# Design review: a minibinder against cyanobacterial nitrate reductase

## The starting design and how it sits

The starting design is an 86-residue helical minibinder set against nitrate reductase from Cyanophyceae, or possibly a single domain of it. All structures and binding effects here come from computation, not measurement, and may be mistaken.

Target sequence: MSFSLGKQFQKASSEKTKQIKQWIYQALEIDDEISISLSQLQCTEPGCPPIETVINVMTNPVQQYKIHKSIAEIEYTDISLLKQNK

Starting design: NPPAQYLRNFKRYKRIIKAIQRKAVRIEERIKRKRKGKLSQAEKDEIIKPIVKEARERLEGIPGLQFIEDILEDITQYNRRVFKNV

Here is the predicted structure of the unmutated complex.
Amino acid sequence: MSFSLGKQFQKASSEKTKQIKQWIYQALEIDDEISISLSQLQCTEPGCPPIETVINVMTNPVQQYKIHKSIAEIEYTDISLLKQNK
Amino acid sequence: NPPAQYLRNFKRYKRIIKAIQRKAVRIEERIKRKRKGKLSQAEKDEIIKPIVKEARERLEGIPGLQFIEDILEDITQYNRRVFKNV
């Protein structure tokens, strides 16, 4: 397929991504000068969630979180649950 | 239990992000030691370009990783923050 690489080059909805980052800054009380990166990792094998969102908080070292949802499906409560590690 | 392929891809992604972060910090530290004045933005961009190019090549090798352009934009902004004071 001539656009199979397109899945890797697609952009997530910028509005939703921006919303999720705002929730992360707020819920995890992260300084706004620290960069946050979102990505999706797809798994098609049995027994695996089909899509996971990976959150990288670019501290040194990087703090990584996973949510078993696509970026489009994430709600604030998913982000607030990450707070339990604080 | 997630399948082994997923875990390998997640670990590769984590290692790539950590490697990019370490490289940027090490380059910034080297510039601070050797440079008597600040770099122009054009000079900084020439340093950042190969970091982002390497990141793209490595990330494109991870099956199932989506939204790589968003990740690279975030990596670019992170590097700009690291080099802010050089």
């Amino acid at each position: 397929m001539s656009f199979s690489l397109g899945k890797q080059f697609q952009k997530a909805s910028s509005e939703k991504t921006k919303q999720i980052k705002q929730w992360i800054y707020q819920a995890l009380e992260i300084d706004d000068e620290i960069s946050i990166s979102l990505s999706q990792l797809q798994c098609t094998e049995p027994g695996c969630p089909p899509i996971e969102t990976v959150i990288n908080v670019m501290t040194n070292p990087v703090q990584q979180y996973k949510i078993h949802k696509s970026i489009a499906e994430i709600e604030y409560t998913d982000i607030s649950l990450l707070k339990q590690n604080k | 239990n997630p399948p082994a392929q997923y875990l390998r891809n997640f670990k590769r992604y984590k290692r790539i992000i950590k490697a990019i972060q370490r490289k940027a910090v090490r380059i910034e530290e080297r510039i601070k030691r050797k440079r008597k004045g600040k770099l122009s933005q054009a000079e900084k961009d020439e340093i950042i370009k190969p970091i982002v190019k390497e990141a793209r090549e490595r990330l494109e090798g991870i099956p199932g990783l989506q939204f790589i352009e968003d990740i690279l934009e975030d990596i670019t902004q992170y590097n700009r923050r690291v080099f802010k004071n050089v």

Binder helix 1 lies across the target's strands, with Y6 against target L41, C43, C48 and E52, F10 against target V54 and K66, and I17 against target M58 and V62. In a binder loop, G64 and Q66 pair backbone to backbone with target Q42 and Q40. From helix 3, D74 forms a salt bridge with target K21 and Y78 rests on target S35 and M58.

Each design is made from, and compared with, the best one so far, called the template. Residues belong to the binder unless marked as the target's.

## The loop and helix 3

L65Y/I71L is computed to be unfavorable. In the loop, Y65 keeps the leucine's contact with target L41 and extends to target S39. On helix 3, L71 leaves that serine and only grazes target S37 and L38, while Y6 loses target L41. The larger ring may crowd its neighbors, but either substitution could be responsible.

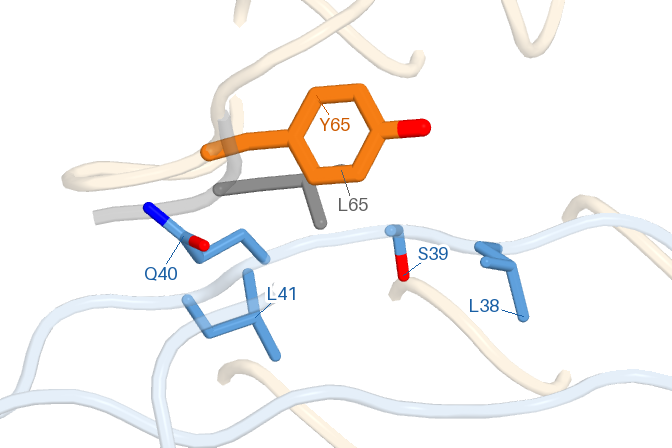
L65Y beside target S39 and L41, with the old side chain in gray, the new one in orange and target residues in blue. These views use one predicted model apiece and draw its polar contacts as dashes; the text counts only contacts that most of the models share.

D70Q, on helix 3, is predicted to be tolerated, with no gain to carry forward. The aspartate's hydrogen bond to the backbone of target A12 gives way to one from glutamine to target T17. Exchanging one polar contact for another may explain why the charge is dispensable in this template.

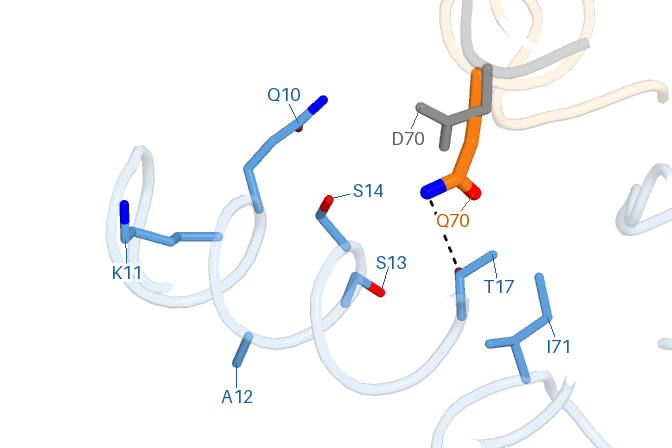
D70Q with target Q10 through S14, T17 and I71.

F67G/R81L leaves the modelled interface about as good as before, and the template stays. Glycine gives up the loop phenylalanine's packing against target Q10, K11, A12, Q40 and I71. On helix 3, leucine loses the arginine's hydrogen bond to the backbone of target E33. These contacts may be worth less than their extent suggests, or a new bond from Q21 to the backbone of target V62 may compensate.

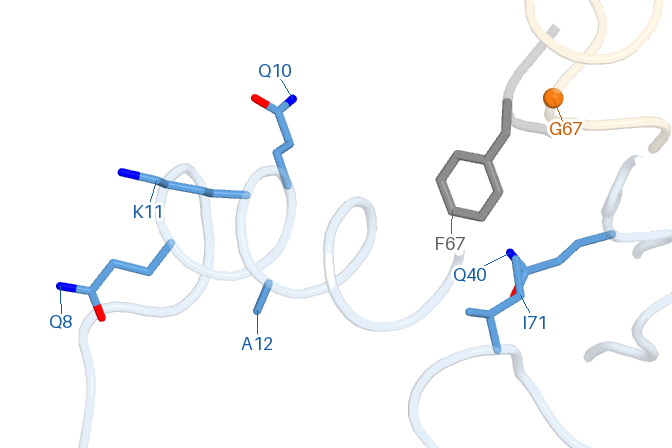
F67G among target Q10, K11, A12, Q40 and I71.

With Q66E in the loop, the design is less likely to bind, by the model. Glutamate preserves the backbone pairing and hydrogen bonding with target Q40, but loses the packing on it and the bond to target Q42. A carboxylate cannot donate hydrogen bonds as an amide does, which may make it a poorer partner for these glutamines.

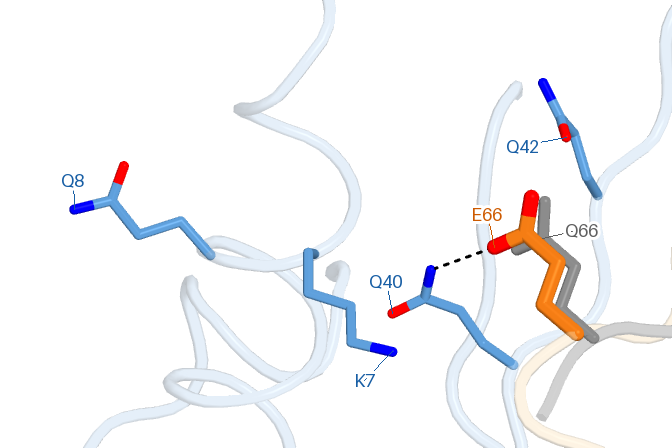
Q66E with target K7, Q8, Q40 and Q42.

I68W is predicted to destabilize the complex. This helix 3 isoleucine only brushes target Q8, and tryptophan finds no lasting contact, while D70 loses its bond to the backbone of target A12. The added bulk may disturb the helix's seating, though the direct contacts explain little.

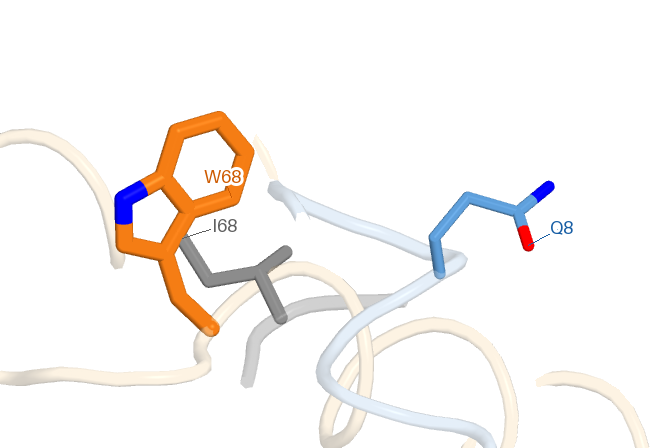
I68W near target Q8.

The modelled interface deteriorates with F67H. Histidine touches and hydrogen-bonds to target Q40 but gives up the phenylalanine's other partners, including target I71. Lost packing alone is a weak explanation, since the design with glycine here holds level. The cost may instead lie in partly burying a polar ring.

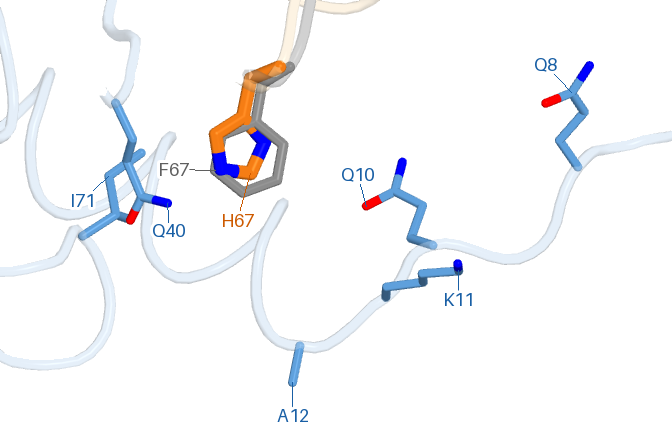
F67H among target Q10, K11, A12, Q40 and I71.

P63I/E69Q is computed to be roughly neutral and is not retained. Loop residue P63 barely reaches target L41, and isoleucine only skims target S39 through Q42. On helix 3, position 69 loses a faint contact with target Q8. The binder shifts, losing the pairing of G64 with target Q42 and gaining a bond from Q5 to the backbone of target T44, changes that may offset each other.

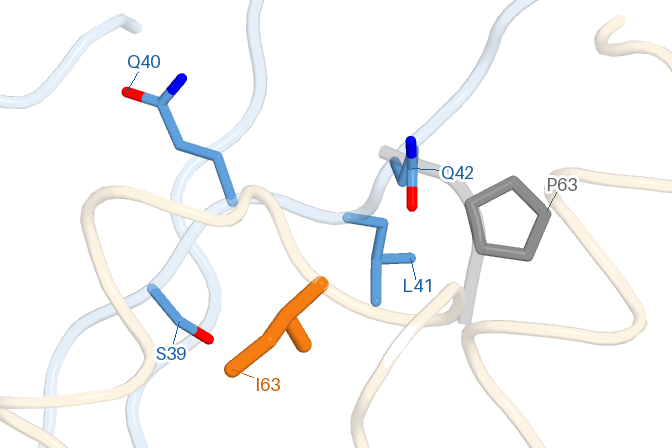
P63I beside target S39 through Q42, with the old binder laid onto the new pose.

## Helix 1 and the loop around target Q40 to Q42

Y6M/Y13L, both on helix 1, is predicted to stabilize the complex and becomes the template. Methionine gives up the tyrosine's hydrogen bond to target E52 and its contact with target C48, fitting against target L41, Q42, C43, I51 and E52. Leucine keeps target V54 while shedding hydrogen bonds to target S39 and N56. Smaller nonpolar side chains may let the helix settle better on the strands, and K18 now reaches target P61. Neither substitution can be credited alone.

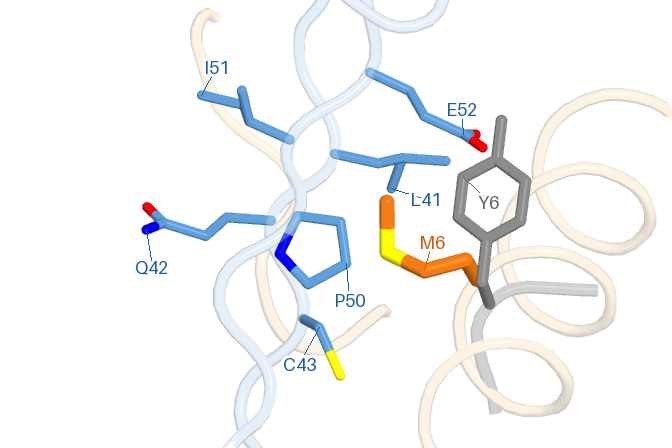
Y6M with target L41, Q42, C43, I51 and E52, the old binder laid onto the new pose.

With Q66Y the modelled interface improves, and the substitution joins M6 and L13 in the template. The loop's backbone pairing with target Q40 persists, while side-chain hydrogen bonds to target Q40 and Q42 are replaced by tyrosine lying against the latter. A flat ring can cover an amide without needing precise hydrogen-bond geometry, which may help here. Farther off, Q21 gains packing against target M58, P61 and V62.

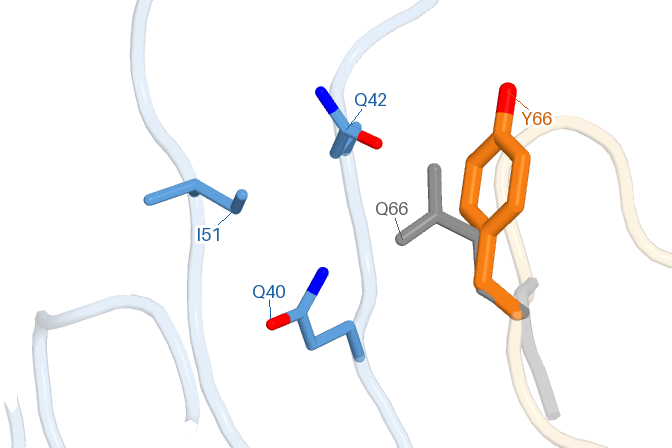
Q66Y with target Q40, Q42 and I51.

F67G on its own is predicted to be tolerated, and the template keeps phenylalanine. The ring's packing against target Q40 and I71 disappears, leaving glycine in light contact with target L38 and S39. This supports a minor role for the ring. Y66 also comes off target Q42 without evident cost, so that contact may not be the whole reason tyrosine is favored.

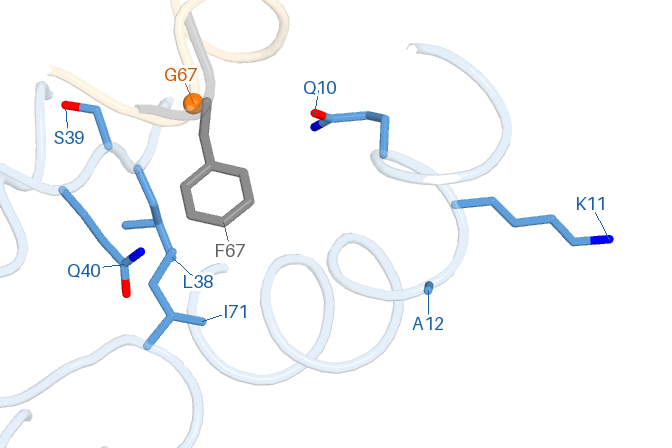
F67G with target L38, S39, Q40 and I71.

## The helix faces over the target's strands

V25S makes no appreciable difference to predicted binding and is not kept. Both side chains sit on helix 1 just within reach of target N60, a peripheral site that seems indifferent to this change in polarity. R81 loses contact with target I34 and its bond to the backbone of target M58, at no apparent cost.

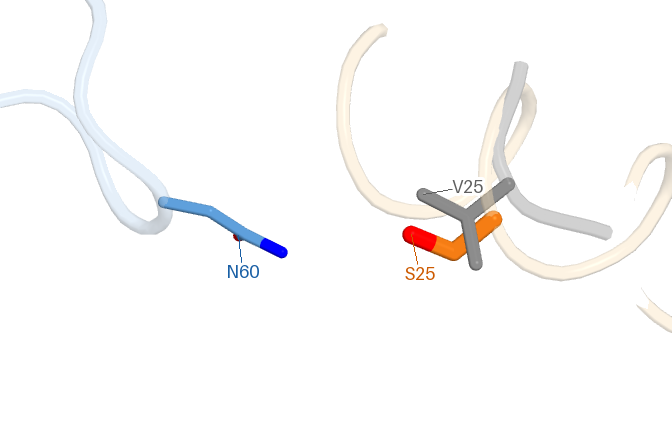
V25S near target N60.

L13K/D70G is predicted to be severely damaging. In the template, L13 rests on target V54, while D70 now forms a salt bridge with target K21, touches target S37 and bonds to the backbone of target L38. The variant cannot be placed reliably, so its contacts are unknown. Lysine may bring a charge onto a nonpolar patch, and glycine removes the carboxylate and could loosen helix 3. Either or both could account for the result.

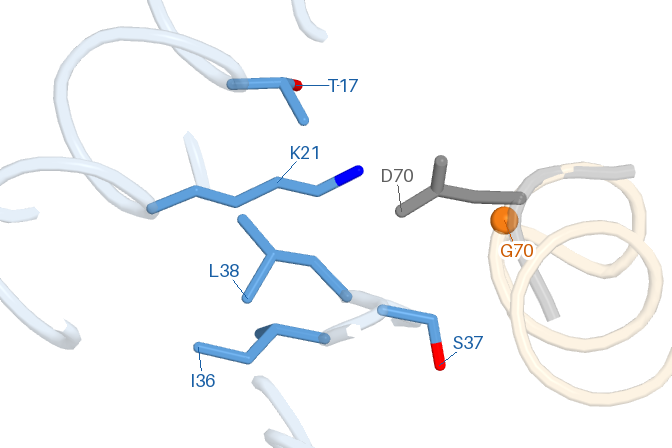
D70G with target K21, S37 and L38, the variant laid onto the earlier design's pose.

The L13M/Q77M design is about as likely to bind as the template, by the model, and does not replace it. M13 keeps the leucine's contact with target V54 and adds target L41. Position 77, on helix 3, only grazes target S35 with either side chain. Position 13 appears to accept more than one medium-sized nonpolar residue.

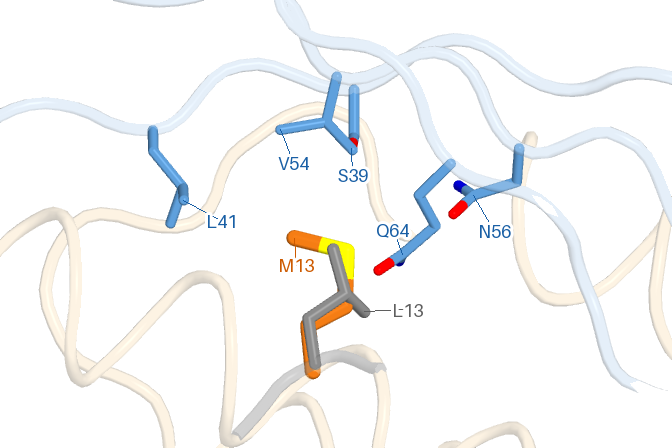
L13M with target S39, L41, V54, N56 and Q64.

F10Q, on helix 1, is computed to be unfavorable. Phenylalanine covers target L41, V54, Q64 and K66. Glutamine holds on to target L41 and K66 and forms hydrogen bonds with target E52 and K66, but leaves the rest. The new bonds apparently do not repay the loss of a broad ring over this partly nonpolar surface.

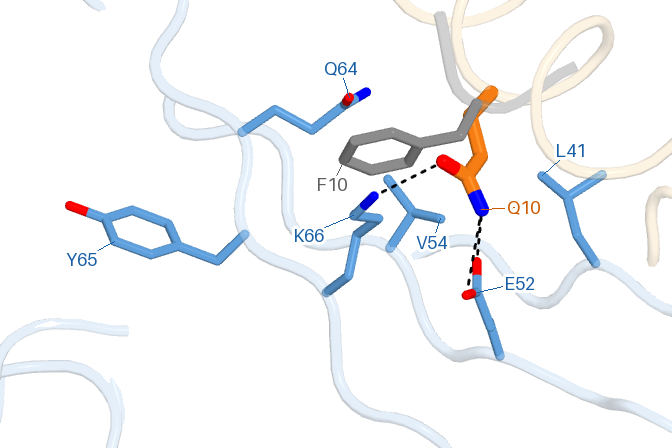
F10Q among target L41, E52, V54, Q64 and K66.

The modelled interface holds steady with K14T/D74V, and the template is unchanged. On helix 1, threonine keeps the lysine's contact with target Q64 and adds a hydrogen bond to it. On helix 3, valine loses the aspartate's hydrogen bonds to target S35, I36 and S37, yet still fits against them and target M58. Filling this site may matter more than bonding to it, unless T14 masks a loss.

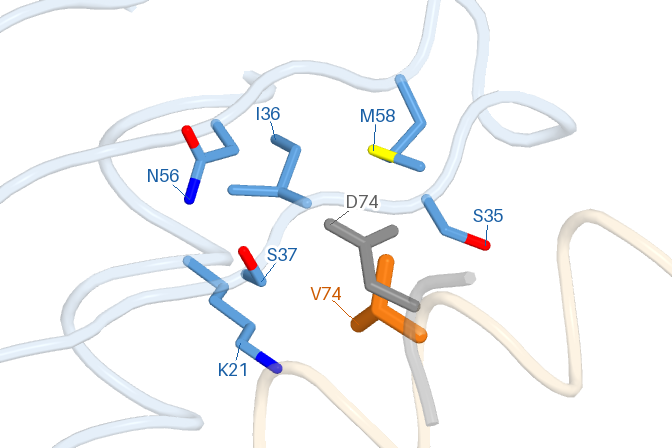
D74V with target S35, I36, S37 and M58.

I17Y/Y78M is predicted to destabilize the complex. On helix 1, Y17 keeps target N56 and M58 but trades the isoleucine's contact with target V62 for packing and a hydrogen bond at target S37. On helix 3, M78 retains target M58 and loses the tyrosine's contact and bond with target N60. K18 also leaves target P61, suggesting a poorer fit around this target loop, though the two substitutions cannot be separated.

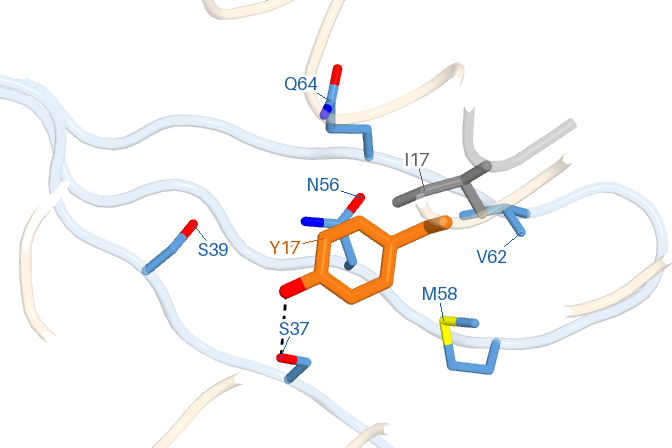
I17Y with target S37, N56, M58 and V62.

## Along target S37 to Q42

Y66Q/D70Y makes the design less likely to bind, by the model. Q66 returns to hydrogen bonding with target Q40 and Q42 in place of ring packing. Y70 gives up the salt bridge to target K21 and the contacts with target S37 and L38, turning to target Q10, S13 and S14. Because Y66Q undoes a favorable substitution, the result does not show that Y70 is itself harmful.

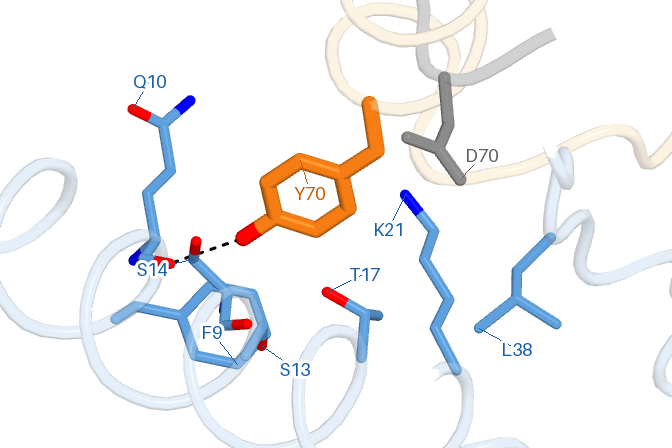
D70Y with target Q10, S13, S14, K21 and L38.

Y66E is predicted to be damaging. Glutamate maintains the backbone pairing with target Q40 and adds a side-chain bond to it, but the tyrosine's contact with target Q42 is gone, and M6 loses that residue too. Glutamate thus trails both glutamine and tyrosine here, suggesting that a negative charge suits this site poorly.

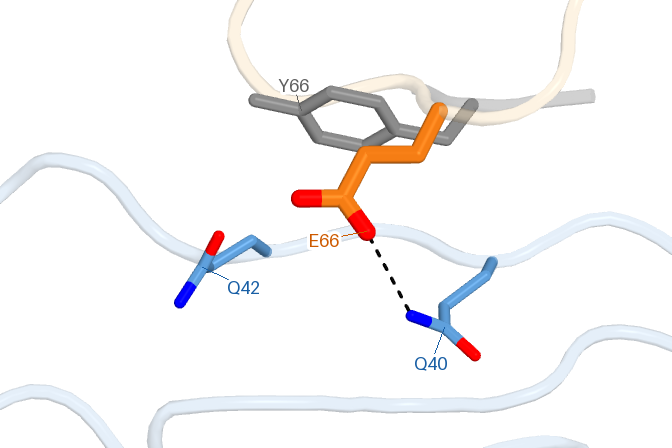
Y66E beside target Q40 and Q42.

## The whole interface

The best design overall is Y6M/Y13L/Q66Y, which is far more likely to bind than the starting design, by the model. Its interface is predicted with confidence.

Final design: NPPAQMLRNFKRLKRIIKAIQRKAVRIEERIKRKRKGKLSQAEKDEIIKPIVKEARERLEGIPGLYFIEDILEDITQYNRRVFKNV

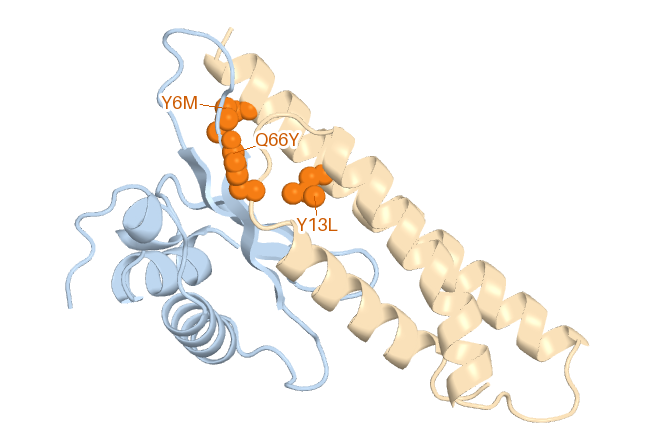
The final complex, with the target in pale blue, the binder in pale orange and the side chains that differ from the start as orange spheres.

## What this target wants from a binder

The predictions favor a nonpolar face on helix 1 over target L41 and V54: phenylalanine at 10, and methionine at 6 together with leucine or methionine at 13. Around target M58 to V62, they favor keeping I17 and Y78 as a pair, with Q21 bonding to the target backbone. In the loop, the preferred design pairs its backbone at 64 and 66 with target Q42 and Q40, and tyrosine is the best side chain tried at 66.

On helix 3, D70 against target K21 is the cautious choice, although glutamine is tolerated in the starting design. Position 74 fits against target S35 to S37 as aspartate or, alongside T14, as valine. Positions 25, 63, 69, 77 and 81 appear permissive for the substitutions tried, and 67 can do without a side chain.

The predictions argue against glutamate at 66, glutamine at 10, histidine at 67 and tryptophan at 68, and against the pairs L65Y/I71L, I17Y/Y78M, Y66Q/D70Y and especially L13K/D70G. On the whole, they favor well-fitted packing on the target's strands over additional side-chain hydrogen bonds.